# Nanobody design against a Nitriliruptor DUF952 protein

The target is a DUF952 domain-containing protein from Nitriliruptor; the sequence used may be a single domain of it. The site spans helices, strands and loops, and mixes acidic side chains with aromatic and aliphatic ones. The binder is a 118-residue nanobody. Every structure here is computed, and every gain, loss or tie is an estimate rather than a measurement.

Target sequence: MLVEQPVTPILHIAVATEWEAAGSSYAPPAFTEDGFVHCSAPHQIATVADARFAGREDLVVLTIDSTRLTAPVVWEDLADEGQQFPHVYGPIDRTAVLEARPYRPGPDGRFPRPL

Starting nanobody: QVQLQESGGGLVQAGGSLRLSCAASGYTLSRGYTGWYRQAPGKEREFVAAINSEGYIHYADSVKGRFTISRDNAKNTVYLQMNSLKPEDTAVYYCAAVKSMILGERYWGQGTQVTVSS

Modelled complex:
């Protein structure tokens, strides 16, 4: 007996112009440098945004349906930080992206949770 | 307290081979993401190869088929076997490991010089 697993979207913070310039397949510079696309669960992404992208207003958050990706999604704690992050070991097919929304700090200078 | 120590660089003729080693202390390579980067004079540092905790490996296009990354968990060491070396492979080679995914930071070794003469 197989139980259908609930699908939880994974999120990626992209520079808006890099996302807009991508064709059918998105491979950010970080993918070329690291060999994977760093993604986050909804509860993780605001912390990552505050740490990596403070003050940036040129971003989008991509909502990704991981079941539509052709590349492996690996949940891993590469830095032994006490939590796992979803990493996509290949480019992101545009058809896997459910939504791209502008993503910027709120009035307090912190990024809000998008979901 | 995390240290990455590269070794194995040197002078080699084109077509030759070298094996680089990166020994880690204070960092468990089998649980992390470790890779090799290189920087030639006057150029930006570029990615060469990396291996993650589950054994996924990624190579830069310029080295595919010539370079092989591997890991010895018992020695806590990552290797880069470089075959069919070309003069354009001349660079300082750095070992790097992910320090923080939240902050996007890496630990870096001191680097080892590889010089490929024609």

Numbering is sequential along each chain and follows no antibody scheme. Each variant mutates the current lead, the best nanobody so far, and is compared with it.

## Leucine in place of both Arg31 and Ser53

This variant is less likely to bind than the starting design, by the model. Arg31 in CDR1 forms a salt bridge with target Asp80, whereas Leu31 only grazes target Leu78. In CDR2, Leu53 adds just glancing contacts where serine had no steady ones. The lost charge pair is a plausible cause, though neither mutation is tested alone.

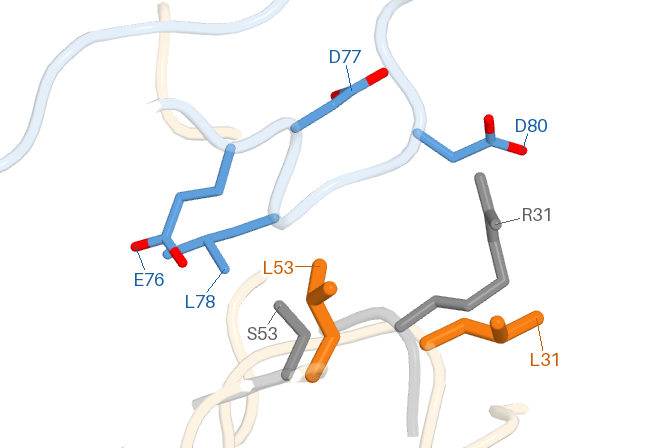
Leucines at 31 and 53 near target Glu76, Asp77, Leu78 and Asp80, with old side chains gray, new ones orange and target residues blue. These views use one predicted model apiece and draw its polar contacts as dashes; the text counts only contacts that most of the models share.

## Arginine in place of Tyr33, phenylalanine in place of Tyr56

The model rates this pair more likely to bind, and it becomes the current lead. Arg33 in CDR1 keeps tyrosine's packing against target Phe36 and Leu78. It adds a hydrogen bond to the backbone of target Asp34 and a backbone-to-backbone bond with Leu78. Phe56 in CDR2 rests on target Val74 and Tyr89, as tyrosine did. Arginine's long stem and polar tip may suit this mixed surface, but the credit cannot be divided.

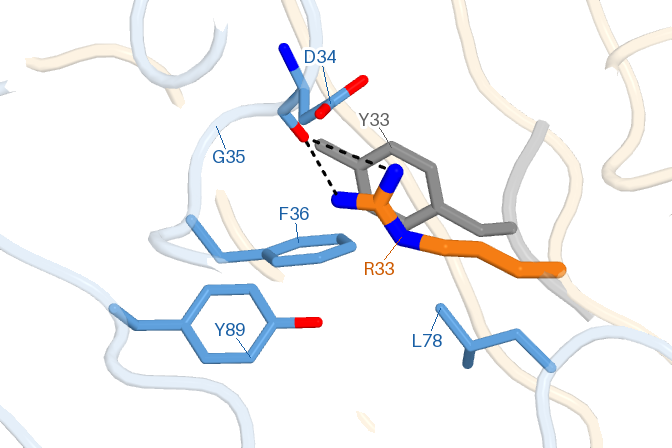
Arginine in place of Tyr33, with target Asp34, Gly35, Phe36, Leu78 and Tyr89.

## Valine in place of Gly32

Binding becomes more likely, by the model, and this variant takes over as the current lead. Glycine in CDR1 hardly reaches target Leu78, while valine sits against target Ala79. The added nonpolar contact probably explains the gain, which comes even though framework Glu44 now lies near the like-charged target Glu33.

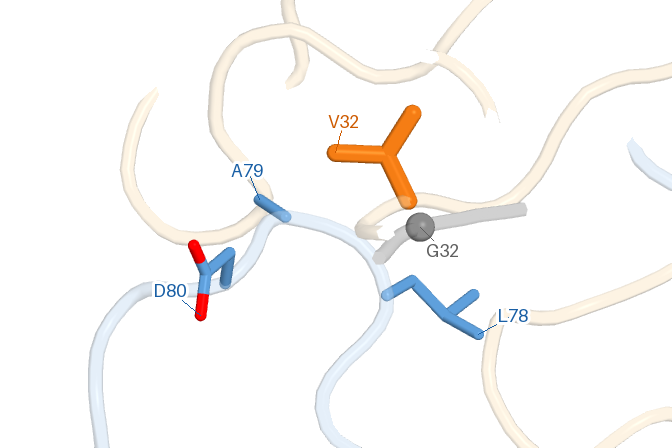
Valine in place of Gly32, beside target Leu78, Ala79 and Asp80.

## Asparagine in place of Val32, aspartate in place of Gly104

Together these make predicted binding less likely, so both are dropped. Asn32 still touches target Ala79 and adds a hydrogen bond to its backbone. Asp104 in CDR3 leans on target Arg52, which glycine only brushed, but puts a negative charge near target Asp34. Repulsion may contribute, as may the lost packing of CDR3 Val98 and Met101 against target Ala79 and Phe85, respectively.

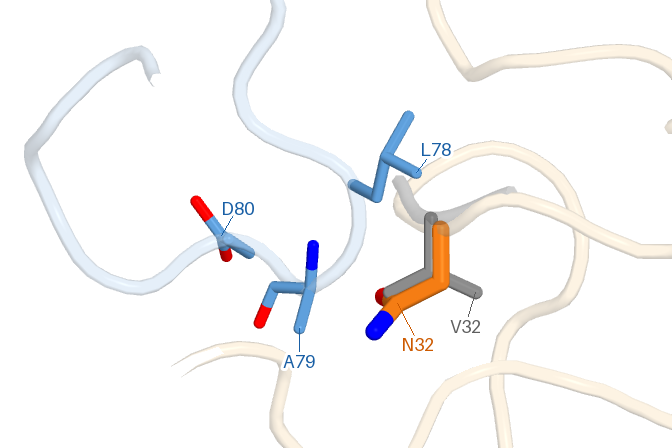
Asparagine in place of Val32, beside target Leu78, Ala79 and Asp80.

## Tyrosine in place of Arg33, leucine in place of Arg106

This variant is far less likely to bind, by the model, and is discarded. It cannot be placed on the target with confidence, so its contacts are unknown. The mutations remove Arg33, with its bond to the backbone of target Asp34, and CDR3 Arg106, with its salt bridge to the same residue. The starting design tolerates Tyr33, which suggests that losing Arg106, or both arginines at once, matters.

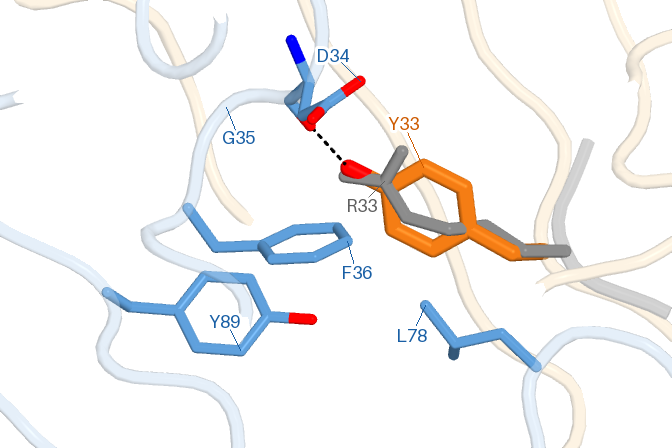
Tyrosine in place of Arg33, with target Asp34, Gly35, Phe36, Leu78 and Tyr89.

## Phenylalanine in place of His58

The modelled chance of binding stays about the same, and the current lead stands. His58 in CDR2 touches target Gly35 and Tyr89 and hydrogen-bonds to the Gly35 backbone. Phenylalanine keeps only the Tyr89 contact, so that bond appears dispensable.

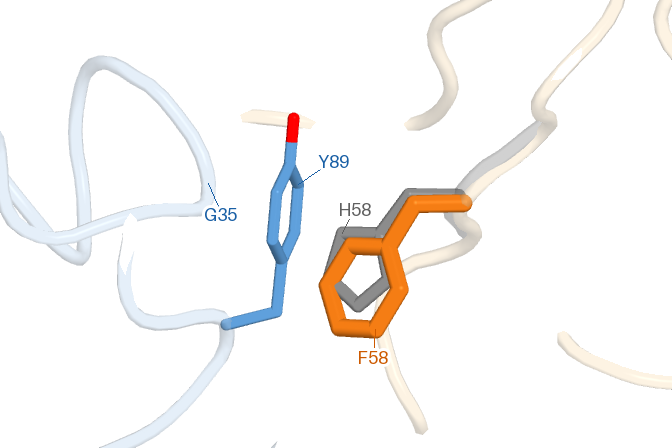
Phenylalanine in place of His58, near target Gly35 and Tyr89.

## Glutamate in place of Asn52, asparagine in place of His58

The model finds this variant far less likely to bind and gives it no reliable placement. In the current lead, CDR2 Asn52 hydrogen-bonds to target Glu76, so glutamate here could set two acids against each other. Asn58 also removes the ring that meets target Tyr89, and either change could contribute. Neither is kept.

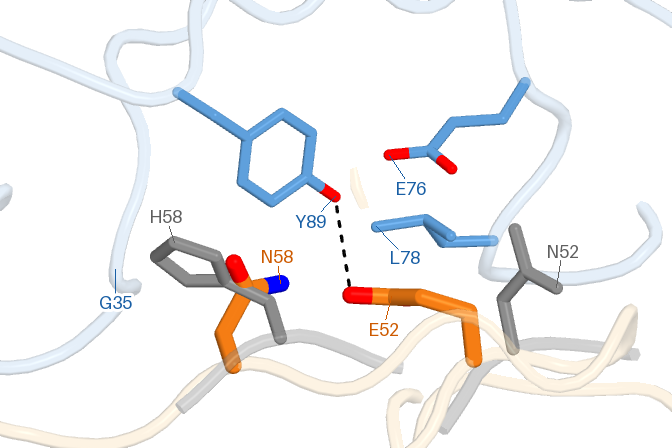
Glutamate at 52 and asparagine at 58, with target Gly35, Glu76, Leu78 and Tyr89.

## Valine in place of Arg33, aspartate in place of Leu103

Binding is far less likely with this pair, by the model, and it is set aside. Val33 retains contact with target Phe36 and Leu78 but loses both of arginine's hydrogen bonds. Asp103 in CDR3 still meets target Ala51, now offering a charge to a nonpolar neighbor. Asn52 also loses its bond to target Glu76. Both mutations plausibly cost something.

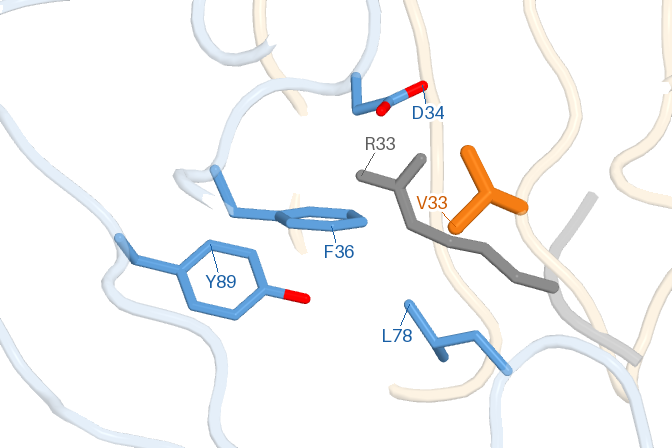
Valine in place of Arg33, with target Asp34, Phe36, Leu78 and Tyr89.

## Serine in place of Asn52, glutamate in place of Ser100

The model again judges binding far less likely, leaving the current lead in place. Ser52 preserves the hydrogen bond to target Glu76. In CDR3, Glu100 trades serine's bond with target Glu81 for one with target His38 and presses against target Ala79 and Phe85. Neighboring Met101 loses its contacts with target Phe36 and Phe85 and its backbone bond to Glu81. The larger acid may be unsettling the loop.

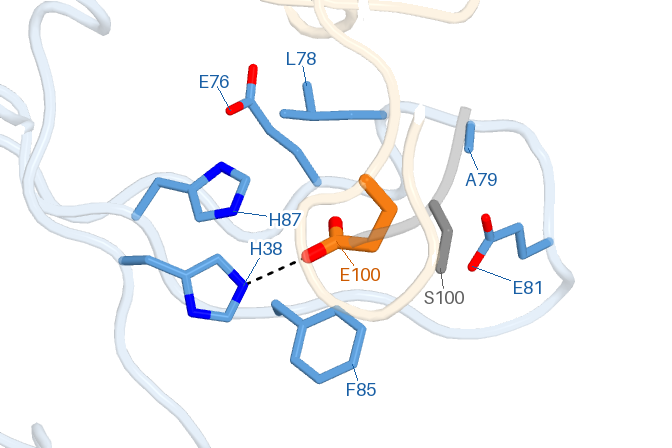
Glutamate in place of Ser100, among target His38, Glu76, Leu78, Ala79, Glu81, Phe85 and His87.

## Arginine in place of Lys99

This variant is about as likely to bind as the current lead, by the model, and is not adopted. Either side chain at this CDR3 position only skims target Ala79 and Glu81, and the charge is unchanged.

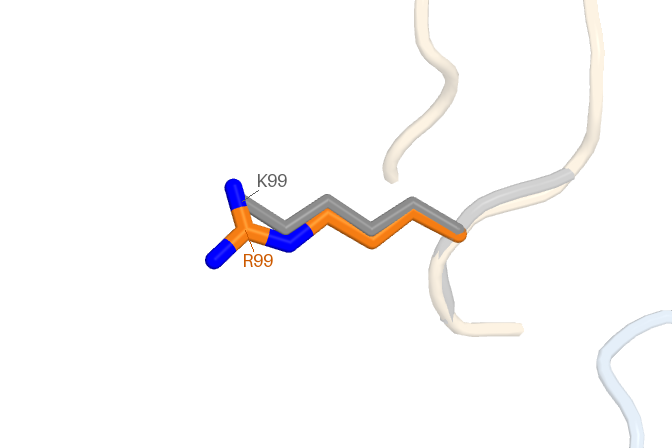
Arginine in place of Lys99, with no target residue close enough to draw.

## Glycine in place of Phe56, valine in place of Ile102

Predicted binding is about equally likely, so the current lead stays. Gly56 gives up the packing against target Val74 and Tyr89. Val102 in CDR3 keeps isoleucine's backbone bond to target Arg52 and its contact with target Phe85. New contacts may compensate for the missing ring, including a salt bridge from framework Arg45 to target Glu33.

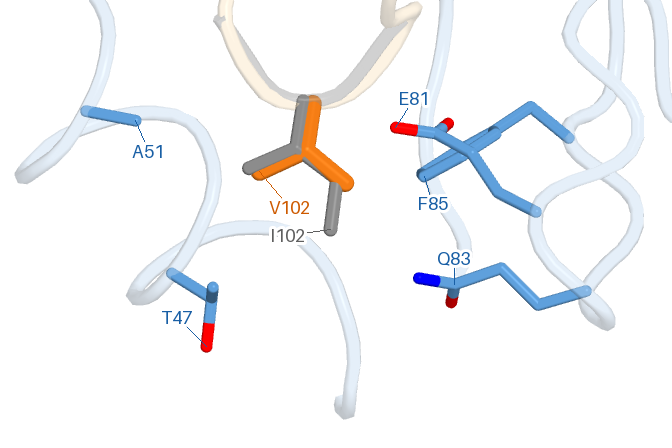
Valine in place of Ile102, with target Thr47, Ala51, Glu81, Gln83 and Phe85.

## Leucine in place of Phe56, phenylalanine in place of Val98

The model sees little change in the likelihood of binding, and neither mutation is retained. Leu56 barely reaches target Val74 and loses target Tyr89. Phe98 adds target Phe36 to valine's contacts with Leu78 and Ala79, but Met101 loses Phe36. The gains and losses may cancel.

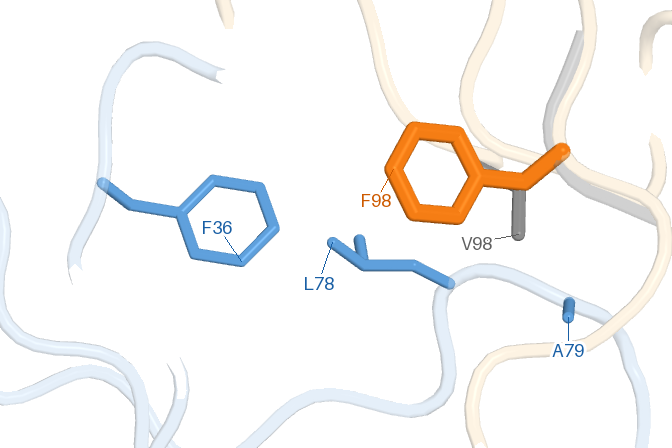
Phenylalanine in place of Val98, against target Phe36, Leu78 and Ala79.

## Alanine in place of Val98, glutamine in place of Met101

This variant is more likely to bind, by the model, and becomes the current lead. Ala98 still touches target Leu78 and Ala79. Gln101 gives up methionine's contacts with target Phe36 and His38, but keeps Leu78, Phe85 and the backbone bonds to target Arg52 and Glu81. It adds hydrogen bonds to the backbones of target Glu76, Leu78 and Gln83, so an amide seems to satisfy polar groups that methionine cannot. Arg45 and Arg106 also gain salt bridges to target Glu33. The improvement belongs to the pair.

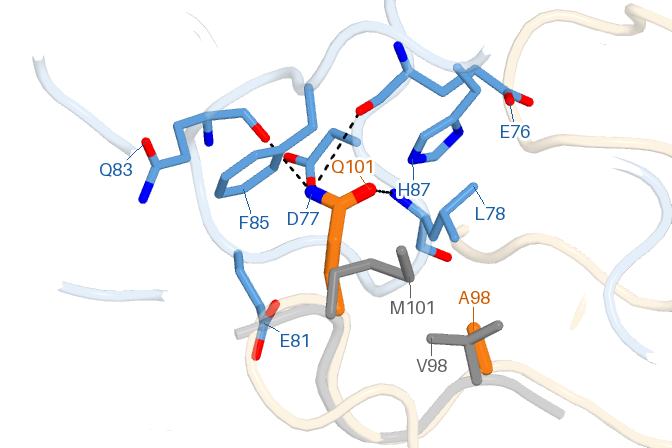
Glutamine at 101 and alanine at 98, with target Glu76, Asp77, Leu78, Glu81, Gln83, Phe85 and His87.

## Valine in place of Ser100, lysine in place of Arg106

By the model, binding is no more or less likely, and the current lead holds. Val100 only grazes target Ala79 and Glu81, as serine now does. Lys106 keeps the salt bridge to target Asp34 but loses the one to Glu33, suggesting that a positive charge near Asp34 may be enough.

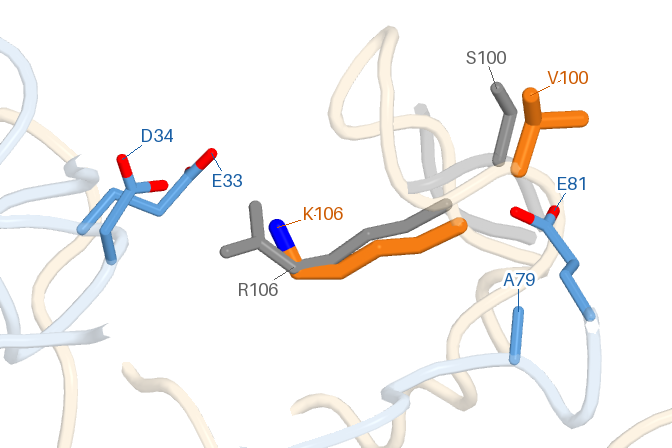
Lysine at 106 and valine at 100, with target Glu33, Asp34, Ala79 and Glu81.

## Isoleucine in place of Thr28, arginine in place of Phe56

The predicted likelihood of binding hardly moves, so these are not carried forward. Position 28 in CDR1 makes no lasting target contact with either side chain. Arg56 keeps target Val74 but loses Tyr89, another sign that position 56 is permissive.

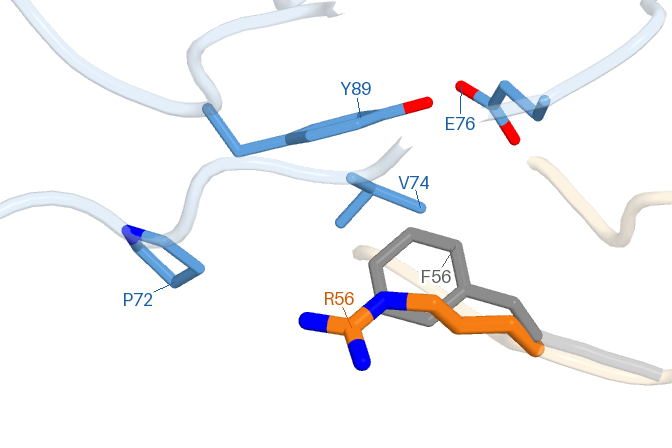
Arginine in place of Phe56, near target Pro72, Val74, Glu76 and Tyr89.

## Isoleucine in place of Val32, tyrosine in place of Phe56

This variant ties with the current lead in modelled likelihood of binding and does not replace it. Ile32 meets target Ala79 as valine does, and Tyr56 matches phenylalanine's contacts with target Val74 and Tyr89. Arg33 swaps its bond to the target Asp34 backbone for one to Tyr89. Tolerance of Tyr56 hints that Arg33 drove the earlier paired gain.

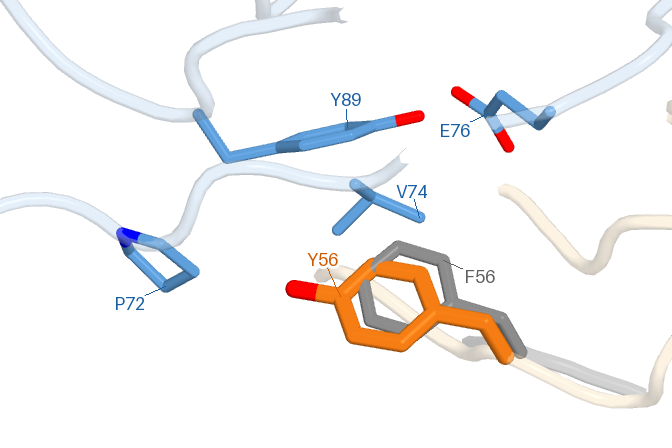
Tyrosine in place of Phe56, near target Pro72, Val74, Glu76 and Tyr89.

## The resulting design

The best design carries Val32, Arg33, Phe56, Ala98 and Gln101. By the model, it is far more likely to bind than the starting nanobody, and its interface is confidently predicted.

Final nanobody: QVQLQESGGGLVQAGGSLRLSCAASGYTLSRVRTGWYRQAPGKEREFVAAINSEGFIHYADSVKGRFTISRDNAKNTVYLQMNSLKPEDTAVYYCAAAKSQILGERYWGQGTQVTVSS

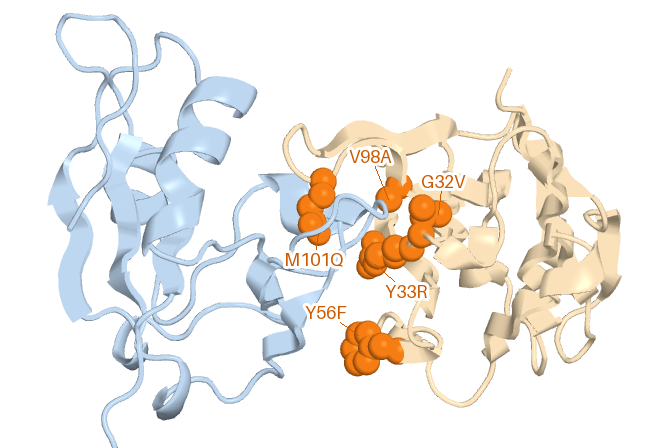
The final complex, with the target pale blue, the nanobody pale orange and side chains that differ from the start as orange spheres.

## What this target wants

The predictions favor positive charge facing the target's acids: nanobody Arg31 at Asp80, Arg45 at Glu33, and arginine or lysine at 106 beside Asp34. Around target Leu78 and Ala79, they favor a branched nonpolar residue at 32, arginine at 33, and glutamine at 101 paired with alanine at 98. These combine packing with hydrogen bonds to the target's backbone. Asn52 supplies a neutral partner for target Glu76, while nonpolar residues at 102 and 103 cover target Phe85 and Ala51. Position 56 tolerates wide variation, and 58 accepts either ring tested.

The predictions argue against removing the arginines at 31, 33 and 106 for uncharged residues, and against adding acids to this already acidic site. Every variant with a new aspartate or glutamate, at 52, 100, 103 or 104, fares worse, although each of these warnings rests on paired mutations.